The target is the bacterial probable chemoreceptor glutamine deamidase CheD: MSGTRVHITQGEQAVGSDPDMVITTLLGSCVSCCLWDPEAGVGGMNHMLLTSSSANDGMSQMLGVNAMELLINEILKKGGSRGRLHAKAFGGARMVAGLSDIGQKNSDFILEFLEQEGITCESHSLGGQTARHLMFWPASGRVMQKMRTDAPQETVEQVSASKTTGNDLELF

The starting minibinder is: SMKELLDKAIKAYEERIKQRPKRAKYYKKYLKELKEVKEKGLPKTADGREILFHRILSIAGVNPELDDILFEL

Structure prediction before any mutation:
């Protein structure tokens, strides 16, 4: 019923195994990966925004890999196994008018990472133009997503809300 | 209004620094970005505006009042 609620913002992550623990976040062009080990009953979620500088797309990829490895390693420290991880991925929207591809790059990164690491991605909800509220239960892998169906940024212009585990990785 | 949104986002980051002191250097960087938008206006590139929206949206989850304003614009 009632359980620990942990809200994470950009660059944060949370990991736990309490069946009632729920991790929450709010996503636009960024992505969250939800990872869990269904046998051990432990999982976690991160929140990352990868922004490529015009000069160094490879650096952005390395920061994303580092963020994922930090999440994985904390799950392992709490009893999970890398070979049993399952994933769900969310975010990657385009929130503003114009041709930004930041959301697409975040979406592409997380799907490619999961595939290359052999981590089963059970489902995903990526892209679009709508912000997402997520709730993730790390012990079970359950996710609830509420899409914000408000008007796009373009329409607005015409009209004239727990703890992290202490990871301080910054994602740009 | 954009000014109102930026003011509330700045306050939210200042409060988050108190809650997460280990991340203060990152949140102070984001504060500087928001203050530059107040002085110089919106970023001219779509990527810049997307990053700005992300900075505001990212902190909105810890401030329900900000969340409401963000999605009314």
């Amino acid at each position: 019923m009632s359980g620990t609620r942990v809200h994470i913002t950009q660059g944060e992550q949370a990991v736990g195994s309490d069946p009632d623990m729920v991790i929450t976040t709010l996503l636009g062009s960024c992505v969250s990966c939800c990872l869990w080990d269904p046998e051990a009953g432990v999982g976690g979620m991160n929140h990352m925004l990868l922004t490529s500088s015009s000069a160094n797309d490879g650096m952005s990829q390395m920061l994303g890999v580092n963020a994922m490895e930090l999440l994985i390693n904390e799950i392992l420290k709490k009893g999970g196994s890398r070979g049993r991880l399952h994933a769900k991925a969310f975010g990657g929207a385009r929130m503003v008018a114009g041709l930004s591809d930041i959301g697409q790059k975040n979406s592409d990164f997380i799907l490619e990472f999961l595939e290359q690491e052999g981590i089963t991605c059970e489902s995903h909800s990526l892209g679009g133009q709508t912000a997402r509220h997520l709730m993730f239960w790390p012990a079970s892998g359950r996710v609830m997503q509420k899409m914000r169906t408000d008007a796009p940024q373009e329409t607005v212009e015409q009209v004239s809300a727990s703890k992290t585990t202490g990871n301080d990785l910054e994602l740009f | 209004s954009m000014k109102e949104l930026l003011d509330k986002a700045i306050k939210a980051y200042e409060e988050r620094i108190k809650q997460r002191p280990k991340r203060a250097k990152y949140y102070k960087k984001y504060l500087k970005e928001l203050k530059e938008v107040k002085e110089k206006g919106l970023p001219k590139t779509a990527d810049g505006r997307e990053i700005l929206f992300h900075r505001i949206l990212s902190i909105a989850g810890v401030n329900p009042e900000l969340d409401d304003i963000l999605f009314e614009l």

All structures and binding outcomes here are computed predictions, not measurements.

Problem: Binder Tyr26 has no steady target contact, while Ser58, in helix 3, hydrogen-bonds to the backbone of target Gln10. Is the p.Tyr26Lys + p.Ser58Glu variant predicted to bind worse than the starting design, our first baseline?

Solution: Yes, far worse, and no reliable binding pose emerges. A long, charged glutamate may not fit where serine meets the backbone, though either mutation could be responsible.

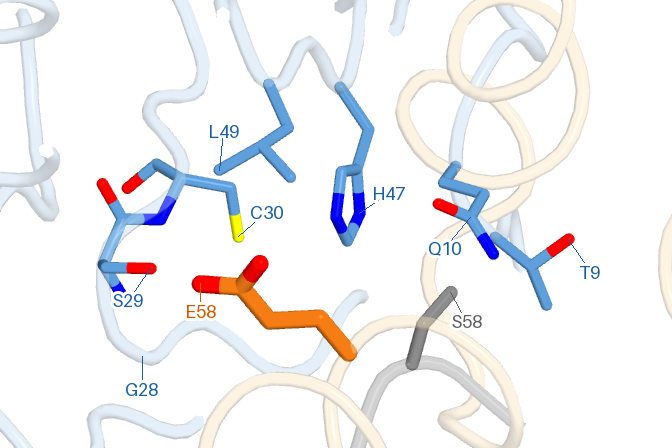
Binder p.Ser58Glu is overlaid on the earlier pose near target Gln10, Cys30 and His47, with the old side chain gray, the new one orange and target residues blue. Only one of the repeated predictions is pictured each time, with dashes for its possible hydrogen bonds; a bond that most other predictions lack is treated as absent in the text.

Problem: Binder Glu50 hydrogen-bonds to the backbone of target Met95 and Val96, and binder Val62 touches target His7. Does p.Glu50Tyr + p.Val62Phe leave predicted binding better or worse?

Solution: Far worse, with no convincing complex. Tyrosine probably cannot reproduce the carboxylate's hold on that loop, and the bulkier Phe62 may add to the trouble.

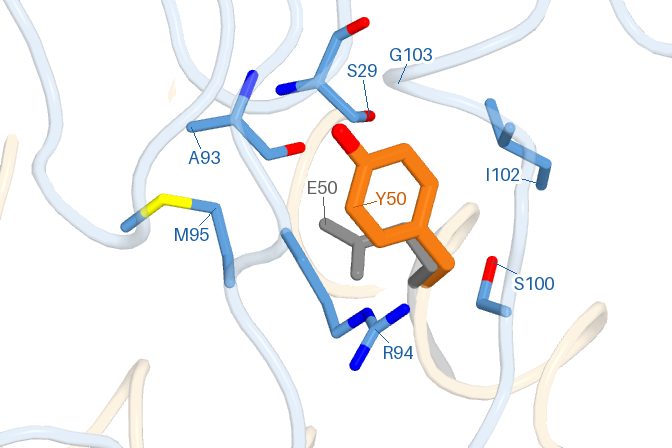
Binder p.Glu50Tyr is overlaid on the earlier pose near target Arg94 and Met95.

Problem: Binder Leu42, in a loop, has no steady target contact, and Asp67, in helix 4, grazes target Arg148. How would affinity compare with p.Leu42Ala + p.Asp67Glu?

Solution: Predicted affinity is higher, and this becomes the baseline. The pose shifts, and Glu67 forms a salt bridge with target Arg148, hydrogen-bonds to His133 and rests against Leu26. Its extra reach is the likely benefit, although Ala42, still without a partner, is not tested separately.

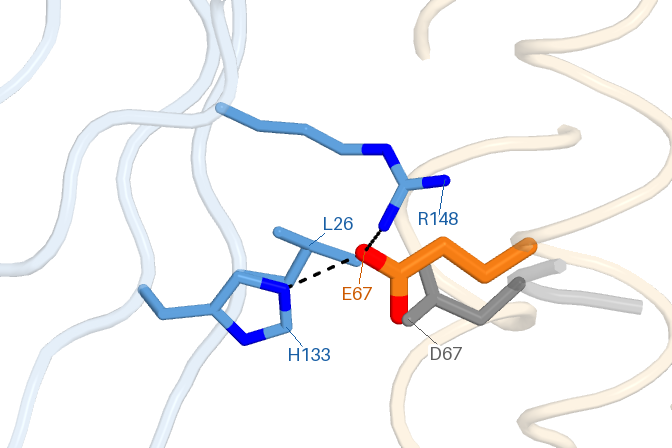
Binder p.Asp67Glu appears with target Leu26, His133 and Arg148.

Problem: Binder Arg16, in helix 1, hydrogen-bonds to the target's His7 backbone and forms a salt bridge with its Glu12. Binder Ala60 brushes target Leu26. Is p.Arg16Asn + p.Ala60Ile bad news for binding?

Solution: Yes, the prediction is very bad news, with no dependable pose. Asparagine lacks arginine's reach and charge, and isoleucine may crowd the target.

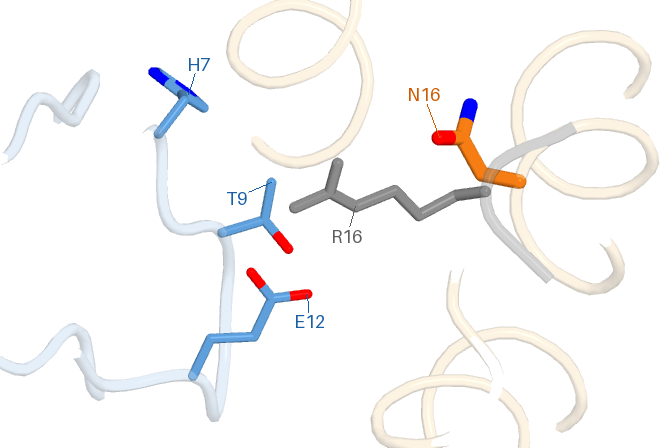
Binder p.Arg16Asn is overlaid on the earlier pose near target His7, Thr9 and Glu12.

Problem: Does p.Arg16Lys, which changes only that partner of target His7 and Glu12, leave binding intact?

Solution: No, it severely impairs predicted binding, and the binder cannot be placed reliably. Positive charge alone seems insufficient, suggesting that arginine's branched, hydrogen-bonding tip matters.

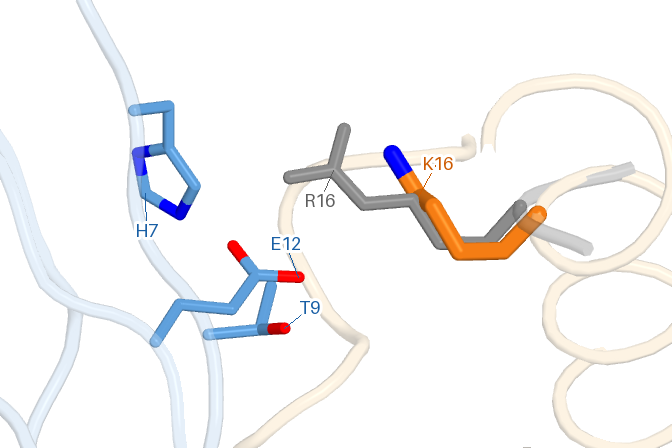
Binder p.Arg16Lys is overlaid on the earlier pose near target His7, Thr9 and Glu12.

Problem: Binder Arg55, in helix 3, hydrogen-bonds to target Gln10. Is p.Arg55Thr a gain-of-affinity mutation?

Solution: No, it reduces predicted affinity. Thr55 scarcely reaches Gln10, and binder Arg23 and Tyr27 lose hydrogen bonds to target Gln10 and Thr9. The shorter side chain may loosen this whole patch.

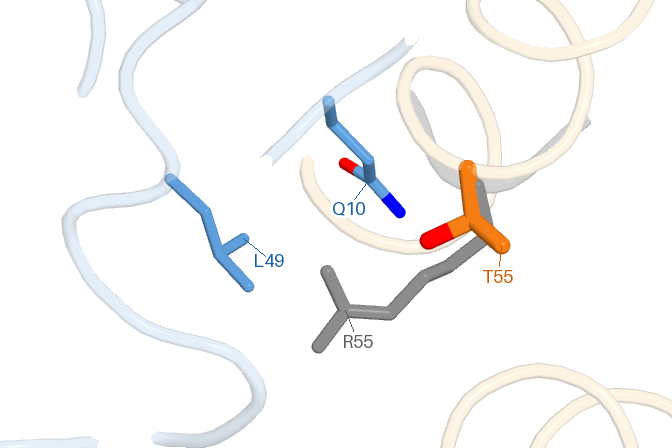
Binder p.Arg55Thr appears with target Gln10 and Leu49.

Problem: Binder His54, in helix 3, hydrogen-bonds to target Gln10 and touches Cys30 and Leu49. Is the p.His54Ser variant worse at binding than the baseline?

Solution: No, it is predicted to be about equivalent, and the baseline stays. In a shifted pose, Ser54 keeps touching target Leu49 and hydrogen-bonds to Ser29 instead of Gln10, plausibly an even trade.

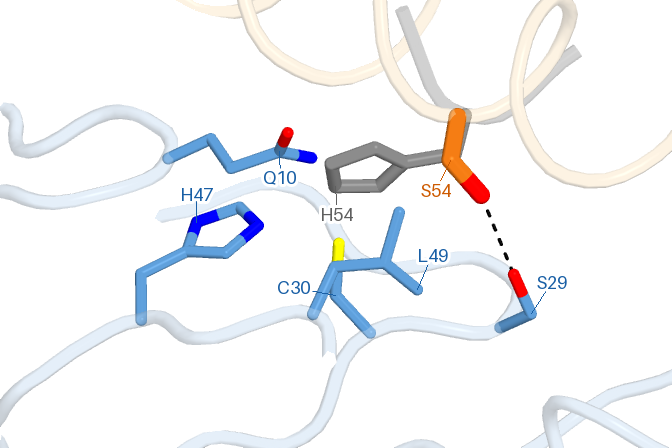
Binder p.His54Ser appears with target Gln10, Ser29 and Leu49.

Problem: Binder Leu57, in helix 3, nestles against target Leu26 and Leu27. Does p.Leu57Met leave binding better or worse?

Solution: Far worse in the prediction, with no trustworthy pose. Both side chains are hydrophobic, so this patch may need leucine's branched shape.

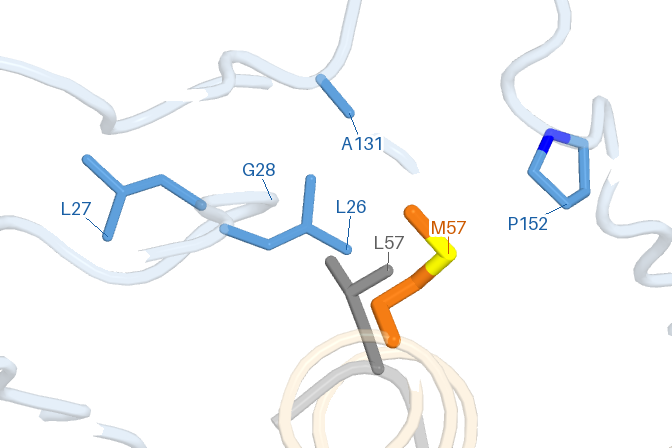
Binder p.Leu57Met appears with target Leu26, Leu27 and Ala131.

Problem: Binder Arg55 hydrogen-bonds to target Gln10, while Ile69, in helix 4, has no lasting target contact. Imagine the baseline with p.Arg55Thr + p.Ile69Phe. How would its affinity compare?

Solution: Modelled affinity is higher, and both mutations join the baseline. Thr55 only skims target Gln10, but Phe69 lies against target Gln153 and makes a backbone hydrogen bond to it. Binder His54 also gains a hydrogen bond to target His47. Since p.Arg55Thr alone hurts the same baseline, the gain points to Phe69.

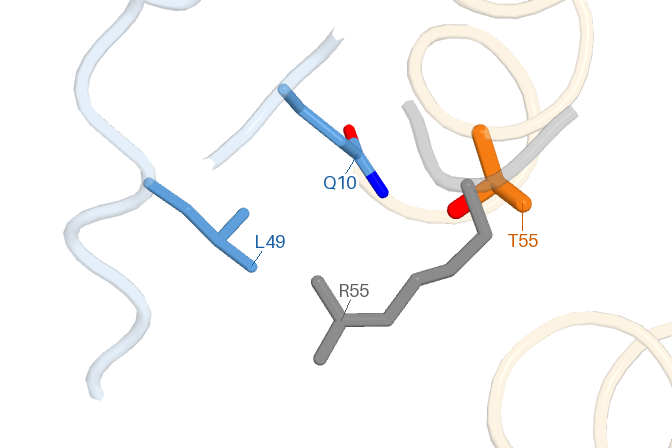
Binder p.Arg55Thr appears with target Gln10 and Leu49.

Problem: Binder His54 now hydrogen-bonds to target Gln10 and His47 and touches Gly28 and Cys30. Is p.His54Asp bad news for binding?

Solution: No, it is predicted to be good news, and it is carried forward. Asp54 hydrogen-bonds to both the side chain and backbone of target Ser29. A short hydrogen-bond acceptor seems to suit this loop, enough to offset losses that include binder Phe69's bond to target Gln153.

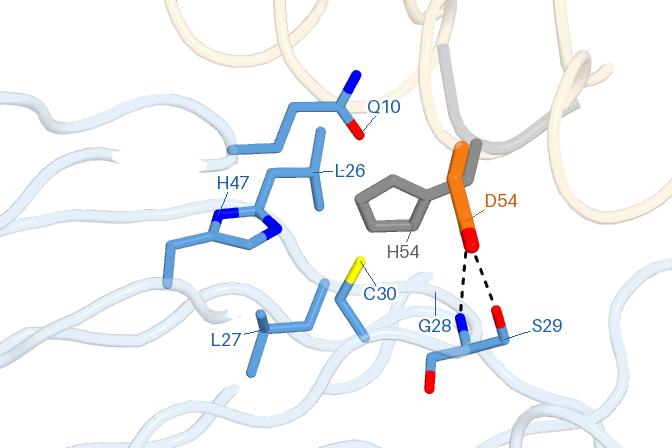
Binder p.His54Asp appears with target Gln10, Ser29 and His47.

Problem: Binder Asp54 holds target Ser29, and binder Phe71, in helix 4, leans on target Ala131 and Arg148. Does p.Asp54Met + p.Phe71Asp leave binding intact?

Solution: No, computed binding suffers greatly. Met54 touches target Ser29 and Cys30 without hydrogen bonds, and Asp71 forms a salt bridge with target Arg148. That bridge apparently cannot repay the lost bonds and aromatic packing, though the round does not separate the two mutations.

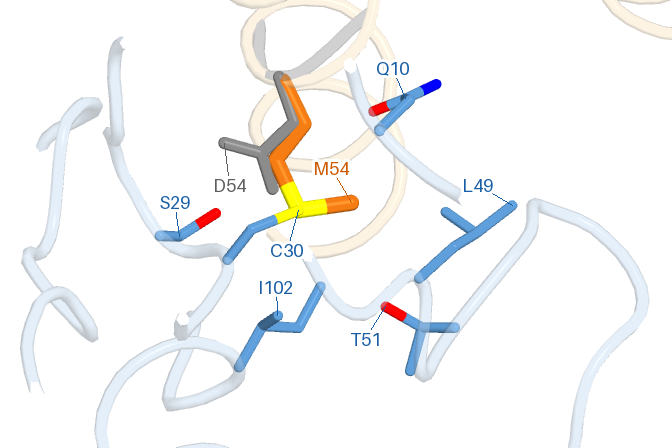
Binder p.Asp54Met appears near target Ser29 and Cys30, with the old binder overlaid on the new pose.

Problem: Binder Phe53, in helix 3, sits against target Met95 and Val96, and binder Asp68 forms a salt bridge with target Arg148. Is p.Phe53Tyr + p.Asp68Ser a gain-of-affinity change?

Solution: No, predicted affinity falls. Tyr53 keeps both partners and adds target Phe172, but Ser68 makes no steady contact, and binder Glu67 loses its bond to target His133. Weaker anchoring of helix 4 is a plausible cause, although the tyrosine may contribute.

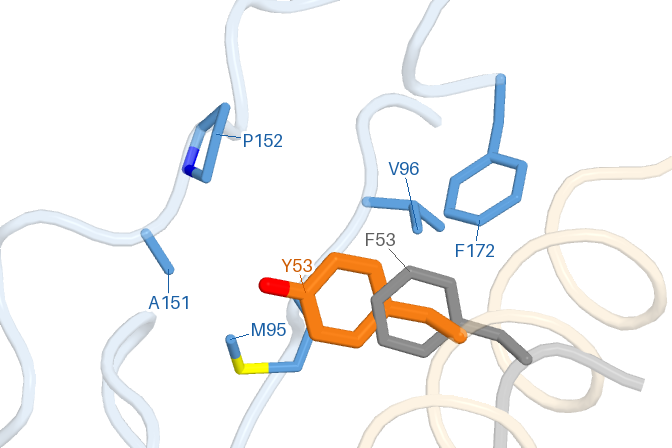
Binder p.Phe53Tyr appears with target Met95, Val96 and Phe172.

Problem: Binder Glu50 grips the backbone of target Met95 and Val96, while binder Leu57 touches target Leu26, Leu27 and Ala131. Is the p.Glu50Arg + p.Leu57Val variant worse at binding than the baseline?

Solution: Yes, it is predicted to be far worse, without a credible pose. Arginine cannot accept hydrogen bonds from backbone amides, and valine shortens a hydrophobic contact. Either might be enough.

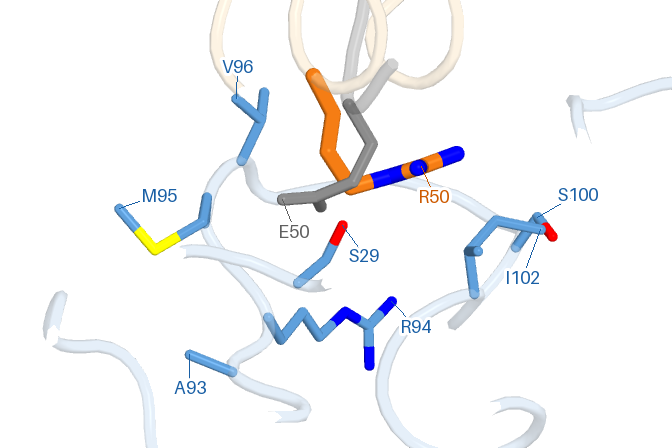
Binder p.Glu50Arg appears with target Arg94, Met95 and Val96.

Problem: Binder Asp54 bonds to target Ser29, and binder Glu67 engages target Leu26, His133 and Arg148. Does p.Asp54Phe + p.Glu67Ser leave binding better or worse?

Solution: Predicted binding is far worse, and the binder's placement is uncertain. Phenylalanine offers no equivalent hydrogen bonds and serine is short and uncharged, so two anchors probably go at once.

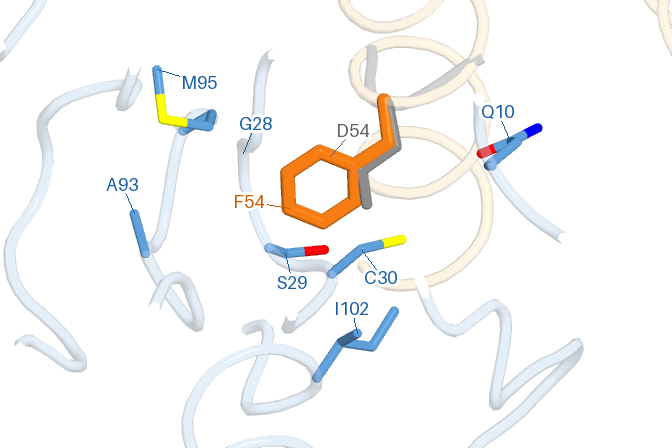
Binder p.Asp54Phe is overlaid on the earlier pose near target Gly28, Ser29 and Cys30.

Problem: Early in helix 3, binder Ala46 touches target Gly98 and Ser100. Binder Asp47 hydrogen-bonds to target Ser100, touches Ile102 and lies near the like-charged Asp101. How would affinity compare with p.Ala46Gly + p.Asp47Ser?

Solution: Expected affinity is much lower. Gly46 merely grazes target Val96, Ser47 keeps only target Ile102, and binder Arg49 loses its bond to target Ala97. Lost contacts and glycine's flexibility probably outweigh any relief of charge repulsion.

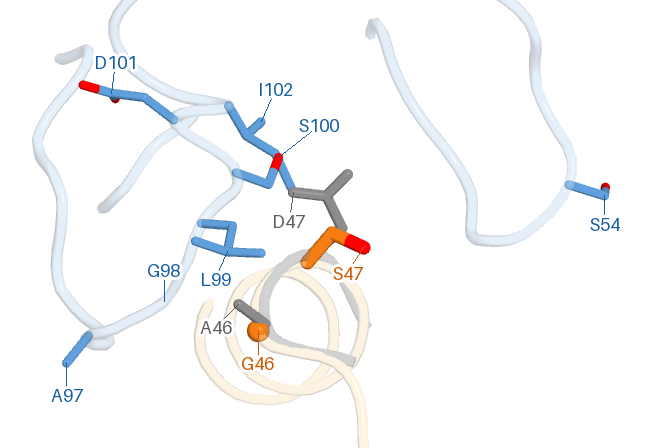
Binder p.Ala46Gly + p.Asp47Ser appears with target Gly98, Ser100, Asp101 and Ile102.

Problem: Binder Glu50 bonds to the target backbone at Met95 and Val96, as binder Ser58 does at Gln10. Is p.Glu50Ile + p.Ser58Lys bad news for binding?

Solution: Yes, predicted binding drops sharply, with no clear pose. Isoleucine's side chain cannot hydrogen-bond, and lysine may be too large for serine's place. Their separate effects are unknown.

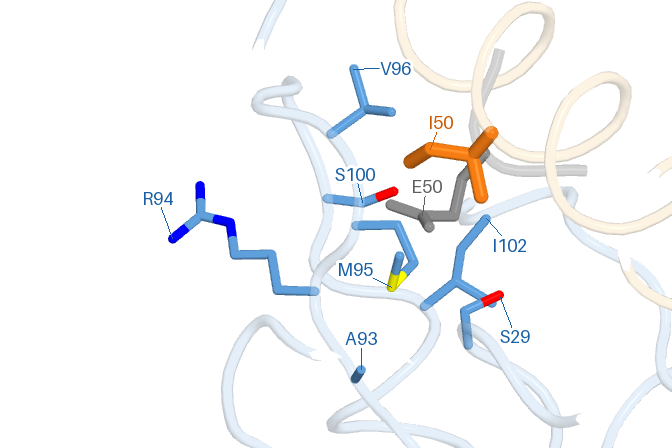
Binder p.Glu50Ile is overlaid on the earlier pose near target Met95 and Val96.

Problem: Binder Arg49, in helix 3, lies along target Val96 and hydrogen-bonds to the backbone of Ala97. Does p.Arg49Phe leave binding intact?

Solution: No, modelled binding is badly impaired, and no reliable complex appears. A rigid, nonpolar ring presumably cannot combine packing with a backbone bond as arginine does.

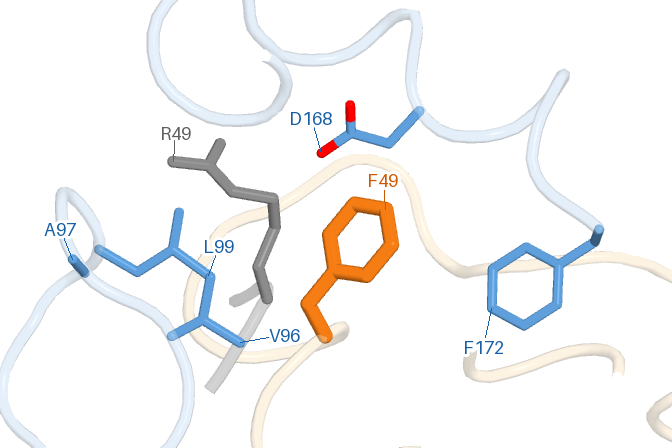
Binder p.Arg49Phe appears with target Val96, Ala97 and Leu99.

The best design carries p.Leu42Ala + p.His54Asp + p.Arg55Thr + p.Asp67Glu + p.Ile69Phe and is predicted to bind far better than the start, with a confidently modelled interface.

Its sequence is: SMKELLDKAIKAYEERIKQRPKRAKYYKKYLKELKEVKEKGAPKTADGREILFDTILSIAGVNPELEDFLFEL

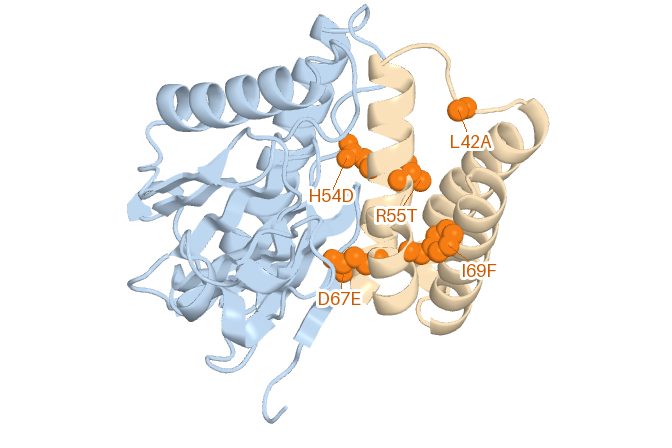
The final complex shows the target in pale blue and the binder in pale orange, with side chains that differ from the start as orange spheres.

The predictions favor a binder whose helix 3 hydrogen-bonds to the target's loops: Asp47 to Ser100, Arg49 to Ala97, Glu50 to Met95 and Val96, a short Asp54 to Ser29, and a small Ser58 to Gln10. Among these polar residues, binder Ala46, Phe53 and Leu57 supply nonpolar packing. On the flanks, the predictions favor arginine at binder position 16, facing target His7, and acidic Glu67 and Asp68 with aromatic Phe71 around target Arg148. Phenylalanine at binder position 69 also appears helpful, although the final contacts do not explain why.

The clearest changes to avoid are those predicted to do great harm alone: lysine at binder position 16, phenylalanine at 49 and methionine at 57. Paired mutations also argue, less directly, against replacing Glu50, enlarging Ser58, putting large hydrophobic residues at 54 or removing the acids of helix 4.